# Substitutions in a minibinder against a DUF371 protein

The target is a DUF371 domain-containing protein from Haloarchaeobius.

Target sequence: MKEVIHARGHENVSAEHTSTFEVTTDDYLTPAGDCILAVDADRSPADFDPAFVEACQTQGARITFTIEAGGYSDSVTGLGHPSLEVTSDRSMVGRTSDYVDDRTIMLAAPHAAEGFDRDLVAALAEGAEATVTLEVDA

Starting binder sequence: RKSLKEQVEELAKKLEENGGKFEEEQMDKFNRVGQMIVHKYLSDEEVKELKKLEIKDQIEVLLKVLKENN

Modelled complex:
Amino acid sequence: MKEVIHARGHENVSAEHTSTFEVTTDDYLTPAGDCILAVDADRSPADFDPAFVEACQTQGARITFTIEAGGYSDSVTGLGHPSLEVTSDRSMVGRTSDYVDDRTIMLAAPHAAEGFDRDLVAALAEGAEATVTLEVDA
Amino acid sequence: RKSLKEQVEELAKKLEENGGKFEEEQMDKFNRVGQMIVHKYLSDEEVKELKKLEIKDQIEVLLKVLKENN
């Protein structure tokens, strides 16, 4: 099951955060937002198909986040869990921890923003259009 | 709905209660609220200088900014 989100980079993308990564519907990014990979997302967790959300809430579900920009692509796979909410109308967050809020789309990710390919991050920092795909295998 | 000032004041209290450190939830909220404030009132250069400070000092700057732009 897949969800596709269109977004774009921003000149202030640094992707240096060590515990989270984020894609937001906000149209701005300051240098303080070091977890944010992309802005202007056209969809949020609140827009996801209920069946997709239910699959993410399945014990043992695997959730893969893929981001493509500027001819580069990278992926990270974490875990779904019954505690996930997946209800934010603003942004989506992947976490290396097991902390859950309404933005959380995966737990136990093997890396955060800092772990994404630096050529991809450079393309995002140039403002490239981004395509985000979330895939759940439950 | 809490104002940005109220949210920063709450975070300042939690930071003090936790001996100068945030738990993950508080750090996450600090980053969200902080970005909203700095986007509104600070240039990118000022934000870069702000991020060099310890979190306690960053909170002081944010509260001053909110007071000055009340």

All structures and effects on binding described here were predicted by computer rather than measured.

## 1. V38S

Val38, on the binder's second helix, rested against the target's Thr30. In this binder, V38S was predicted to boost binding and was kept. Serine preserved the contact, and the binder's Gln35 gained a hydrogen bond to Thr30. A smaller, polar side chain may have fitted better beside this polar loop residue.

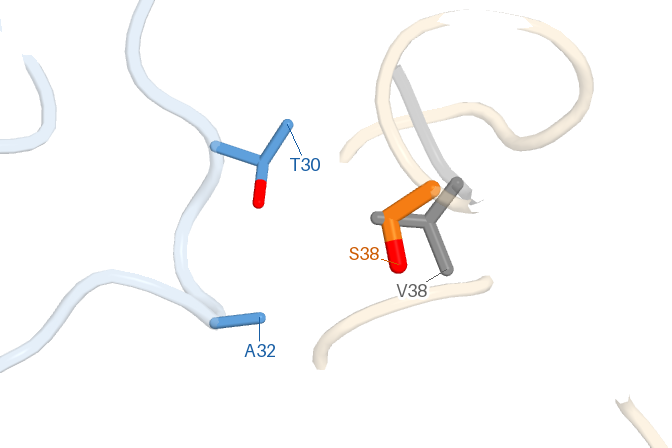
V38S is shown near target Thr30 and Ala32, with the old side chain gray, the new one orange and target residues blue. Each close-up shows one of several predicted models, with close polar atoms joined by dashes; the text follows the consensus of the predictions, so the two can differ.

## 2. G34H

Gly34, also on the binder's second helix, had no consistent contact with the target. Versus the best design so far, G34H bound better in the prediction and was carried forward. Histidine lay against target Ala32, while binder Lys51 gained a hydrogen bond to the target's Pro31 backbone and a salt bridge with its Asp34. The ring probably filled empty space, and replacing flexible glycine may have steadied the helix.

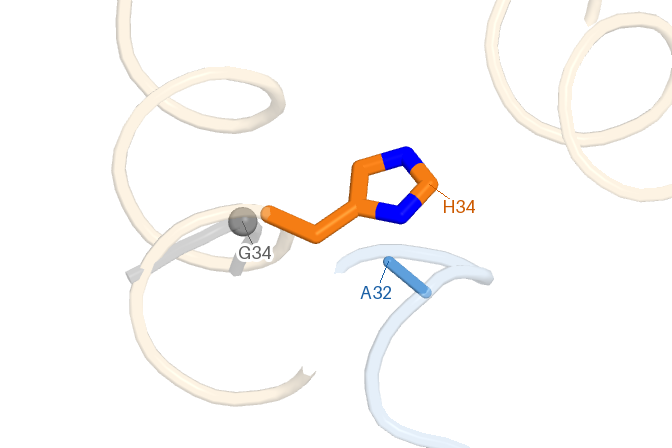
G34H is shown beside target Ala32.

## 3. K48H

Lys48, on the binder's third helix, leaned on target Pro31. The K48H form was predicted to grip the target about as tightly, so lysine stayed. Histidine made the same contact, suggesting that lysine's charge mattered little here.

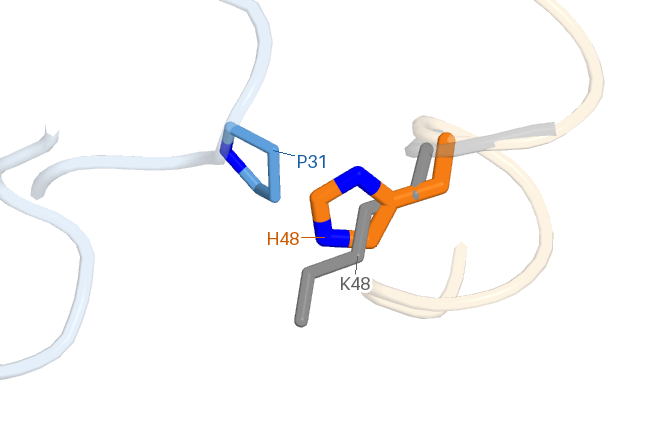
K48H is shown next to target Pro31.

## 4. M36I

Met36, on the binder's second helix, only grazed target Tyr28. I'd call M36I a predicted winner for binding, and it joined V38S and G34H in the best design so far.

Isoleucine also just brushed Tyr28, so its own contact did not explain the gain. However, binder Arg32 formed a salt bridge with target Asp26 and no longer crowded the positively charged target Arg103. Binder Gln35 traded packing against target Tyr28 for packing against Gly33. The benefit may have come through these neighbors.

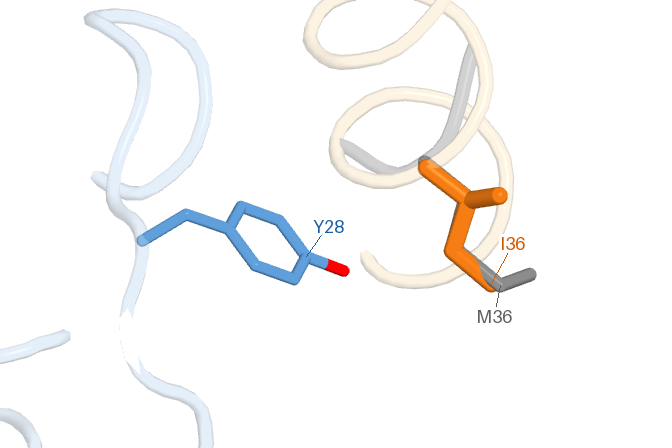
M36I is shown near target Tyr28.

## 5. D28P

Asp28, on the binder's second helix, formed salt bridges with target Arg95 and Arg103, close to the like-charged target Asp101. In this binder, D28P sharply reduced predicted binding and was dropped. Proline hardly reached the arginines, and binder Glu24 also lost its bridge to Arg95. Besides offering no polar group, proline lacks the backbone NH needed within a helix and may have distorted it.

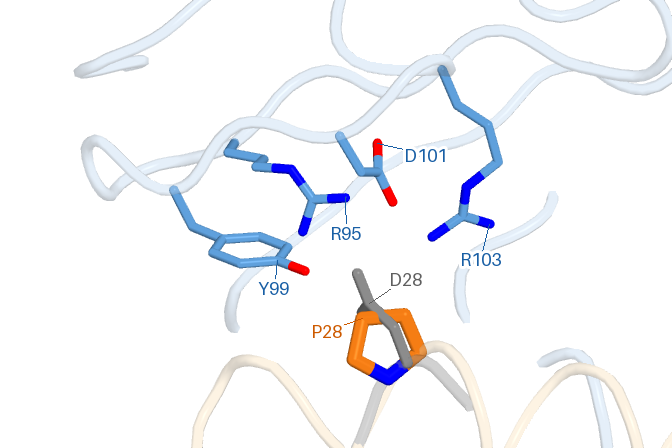
D28P is shown with target Arg95, Tyr99, Asp101 and Arg103.

## 6. S38V

This substitution restored the original valine where binder Ser38 touched target Thr30. Compared with the best design so far, S38V was predicted to bind far worse, so serine remained.

Valine still met Thr30, but binder His34 lost its contact with target Ala32. Binder Arg32 lost its bridge to target Asp26 and again sat near target Arg103. The penalty was larger than the original gain from serine, hinting that the later improvements depended on a small residue here.

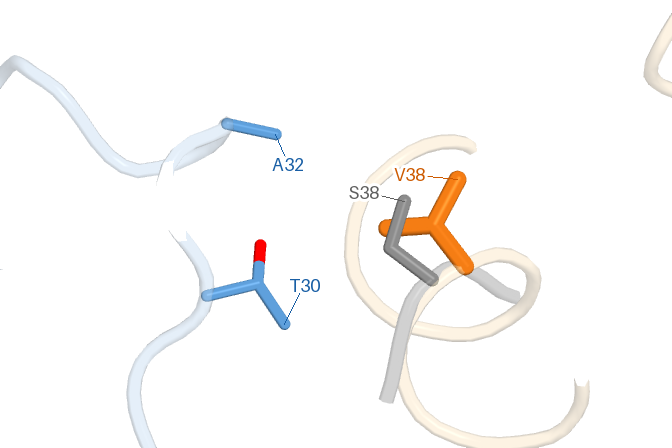
S38V is shown near target Thr30 and Ala32.

## 7. D44L

Asp44, on the binder's third helix, hydrogen-bonded to target Asn12 and touched Pro31, while sitting near the target's negatively charged Glu11. The D44L form gripped the target less tightly in the model and was not kept. Leucine retained only the Pro31 contact. Losing the hydrogen bond apparently outweighed any relief from charge repulsion.

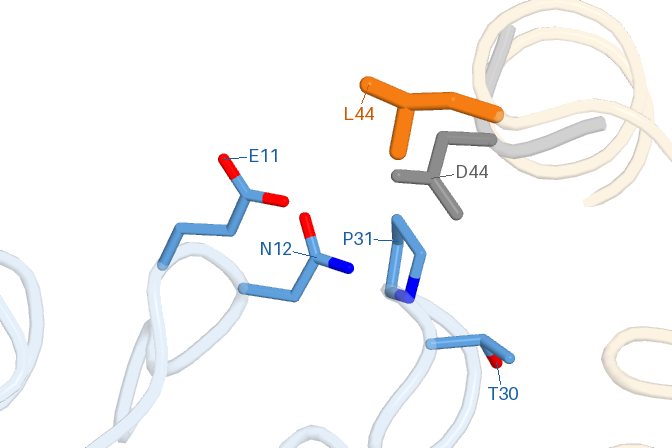
D44L is shown with target Glu11, Asn12, Thr30 and Pro31.

## 8. E24I

Glu24, on the binder's second helix, made a salt bridge with target Arg95, hydrogen-bonded to Ser97 and lay against Tyr99. I'd call E24I a heavy loser for predicted binding, and it was discarded. Isoleucine still touched Tyr99 but could make neither polar interaction, suggesting that packing alone was insufficient.

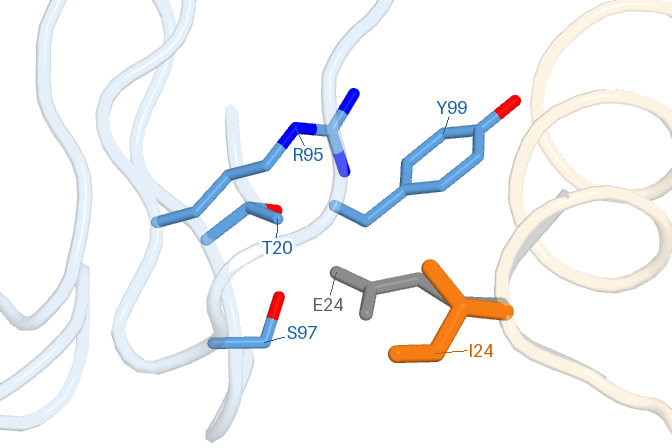
E24I is shown with target Thr20, Arg95, Ser97 and Tyr99.

## 9. E24H

Histidine next replaced binder Glu24, the partner of target Arg95, Ser97 and Tyr99. In this binder, E24H was predicted to reduce binding greatly, so glutamate stayed. Histidine merely rested against Ser97. Although polar, it could not supply a negative charge for Arg95, which probably accounted for much of the loss.

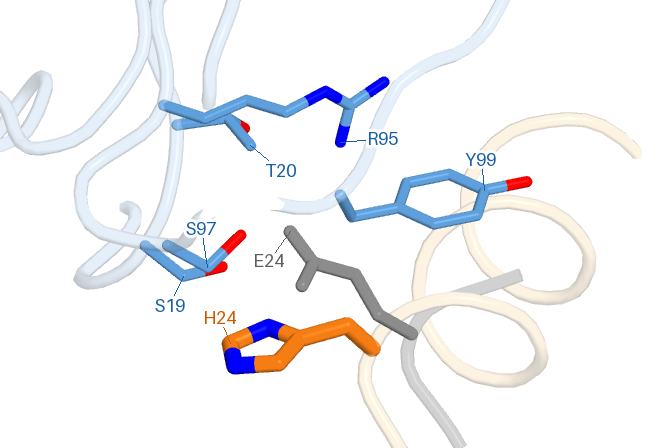
E24H is shown with target Ser19, Thr20, Arg95, Ser97 and Tyr99.

## 10. E24F

This variant put an aromatic ring in place of binder Glu24, beside target Arg95, Ser97 and Tyr99. Versus the best design so far, E24F bound far worse in the prediction and was set aside. Phenylalanine touched target Ser19 and Ser97 rather than Tyr99, and binder Arg32 lost its bridge to target Asp26. Every replacement at position 24 had given up the Arg95 salt bridge, pointing to a need for the carboxylate.

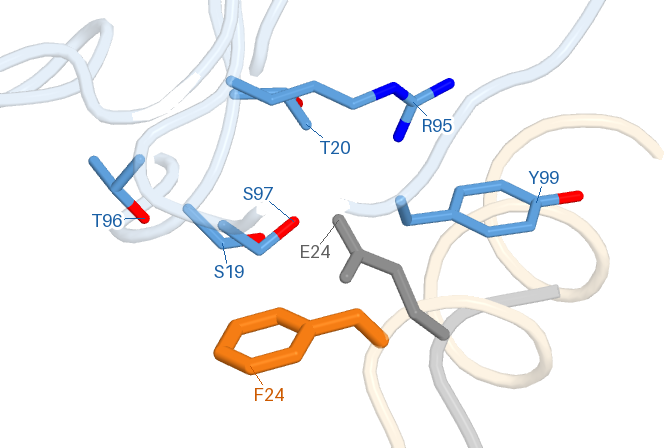
E24F is shown with target Ser19, Thr20, Arg95, Thr96, Ser97 and Tyr99.

## 11. D28M

Methionine replaced binder Asp28, which paired with target Arg95 and Arg103. The D28M form was expected to grip the target much less tightly and was rejected. It made only glancing contact with target Val93, Arg95, Tyr99 and Arg103. A long, nonpolar side chain probably left the arginines without a suitable partner.

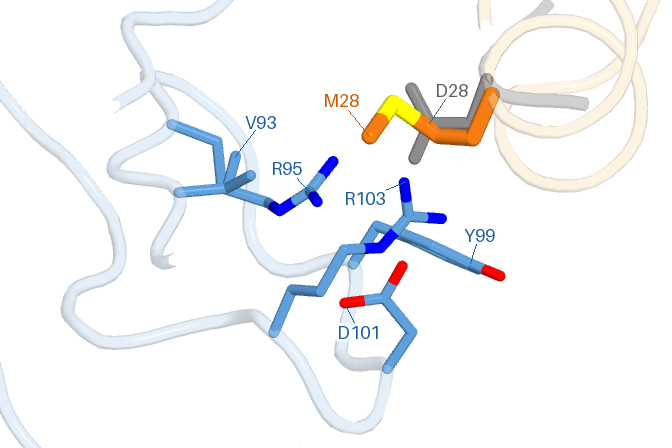
D28M is shown with target Val93, Arg95, Tyr99, Asp101 and Arg103.

## 12. D28Q

Here a neutral amide replaced the binder carboxylate that bridged target Arg95 and Arg103. I'd call D28Q a loser for predicted binding by a wide margin, and Asp28 stayed. Glutamine hydrogen-bonded to Arg103 but only packed against the target's Arg95 and Tyr99. Polarity alone seemed insufficient, perhaps because the longer side chain was poorly placed to engage both arginines.

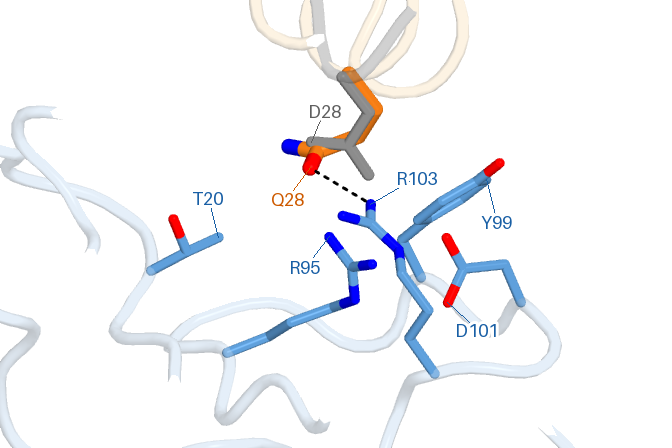
D28Q is shown with target Thr20, Arg95, Tyr99, Asp101 and Arg103.

## 13. Q35Y

Gln35, on the binder's second helix, nestled against target Leu29, Thr30 and Gly33, hydrogen-bonding to the backbone and side chain of Thr30. In this binder, Q35Y greatly reduced predicted binding and was dropped. The variant could not be placed reliably on the target, so its contacts were unknown. Plausibly, the bulky ring could neither fit against the loop nor reproduce the amide's hydrogen bonds.

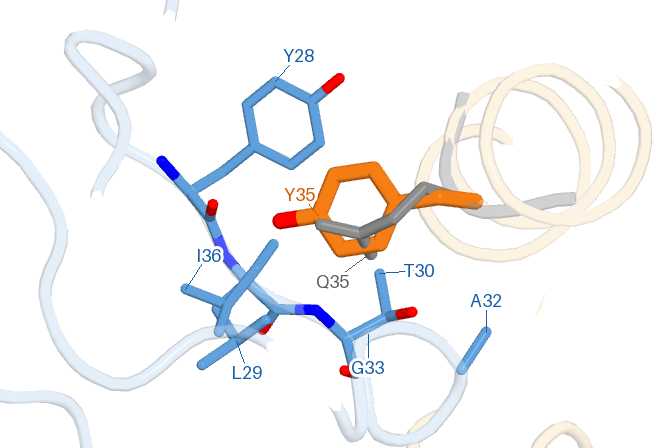
Q35Y is overlaid on the earlier design's pose, with target Tyr28, Leu29, Thr30, Ala32, Gly33 and Ile36.

## 14. D28S

This substitution shortened binder Asp28 and removed the charge facing target Arg95 and Arg103. Against the best design so far, D28S was predicted to bind about equally well, and aspartate was retained.

Serine hydrogen-bonded to both arginines and touched target Tyr99, while binder Glu24 switched its hydrogen bond from target Ser97 to Ser19. Set beside proline, methionine and glutamine, this suggested that a short side chain engaging both arginines mattered more than charge. Removing the repulsion from target Asp101 may also have offset the lost salt bridges.

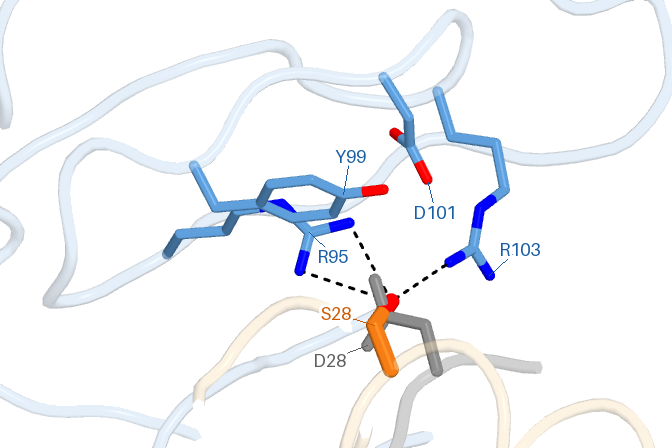
D28S is shown with target Arg95, Tyr99, Asp101 and Arg103.

## 15. E25I

Glu25, on the binder's second helix, lay against target Tyr99. The E25I form was modelled as gripping the target less tightly and was not kept. Isoleucine touched the same residue, so the contacts left the loss unexplained. Its branching near the backbone may have suited the helix less well.

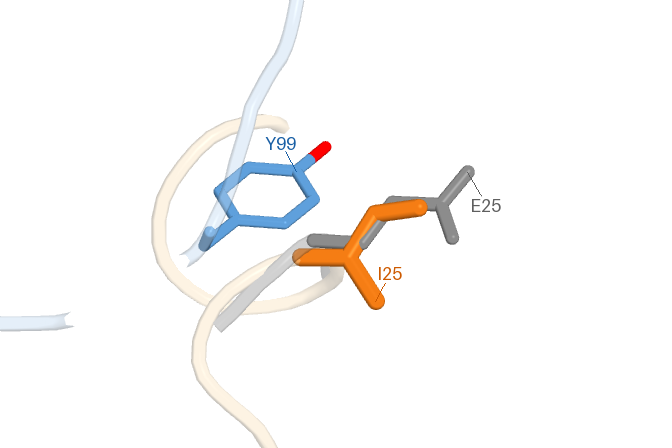
E25I is shown beside target Tyr99.

## 16. H39W

His39, on the binder's second helix, rested on target Tyr28. I'd call H39W a predicted loser for binding, so histidine stayed. Tryptophan kept that contact without adding others, while binder Gln35 shifted its packing from target Gly33 to Tyr28. The larger ring may have nudged its neighbor, though that shift also accompanied D28S without a predicted penalty.

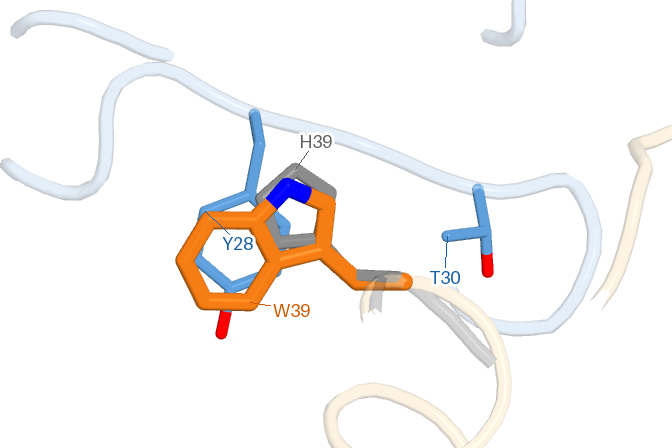
H39W is shown with target Tyr28 and Thr30.

## The final design and what the target wants

The best design overall combined G34H, M36I and V38S, and was predicted to bind far better than the start, with a confidently modelled interface.

Final binder sequence: RKSLKEQVEELAKKLEENGGKFEEEQMDKFNRVHQIISHKYLSDEEVKELKKLEIKDQIEVLLKVLKENN

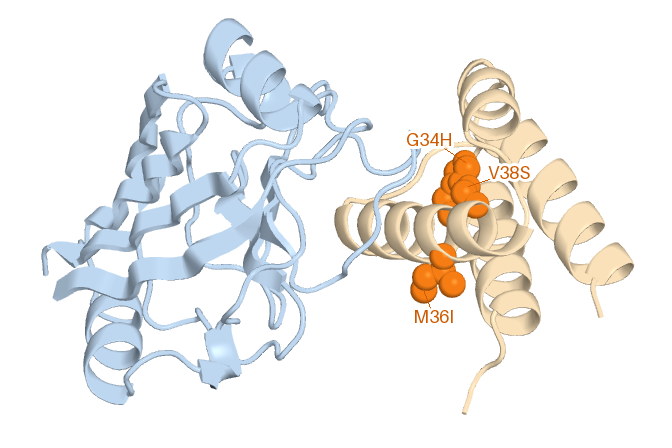
The final complex is shown with the target pale blue, the binder pale orange and the changed side chains as orange spheres.

At the target's arginine patch, the predictions favored glutamate at binder position 24, paired with Arg95, and a short polar residue, aspartate or serine, at 28 to engage Arg95 and Arg103. Nearby, binder Glu25 was preferred to isoleucine against target Tyr99.

Along the target loop from Tyr28 to Asp34, they favored binder Gln35 for hydrogen bonding to Thr30, a small serine at 38, and histidines at 34 and 39. Isoleucine at 36 seemed to help indirectly. On the binder's third helix, Asp44 was favored as a partner for target Asn12, while 48 accepted lysine or histidine. Binder Arg32 and Lys51 supplied salt bridges to target Asp26 and Asp34, but were never varied.

The predictions argued against losing the carboxylate at binder position 24, placing proline or long neutral side chains at 28, adding bulk at 35, 38 or 39, and trading hydrogen bonds to the target for hydrophobic contact alone.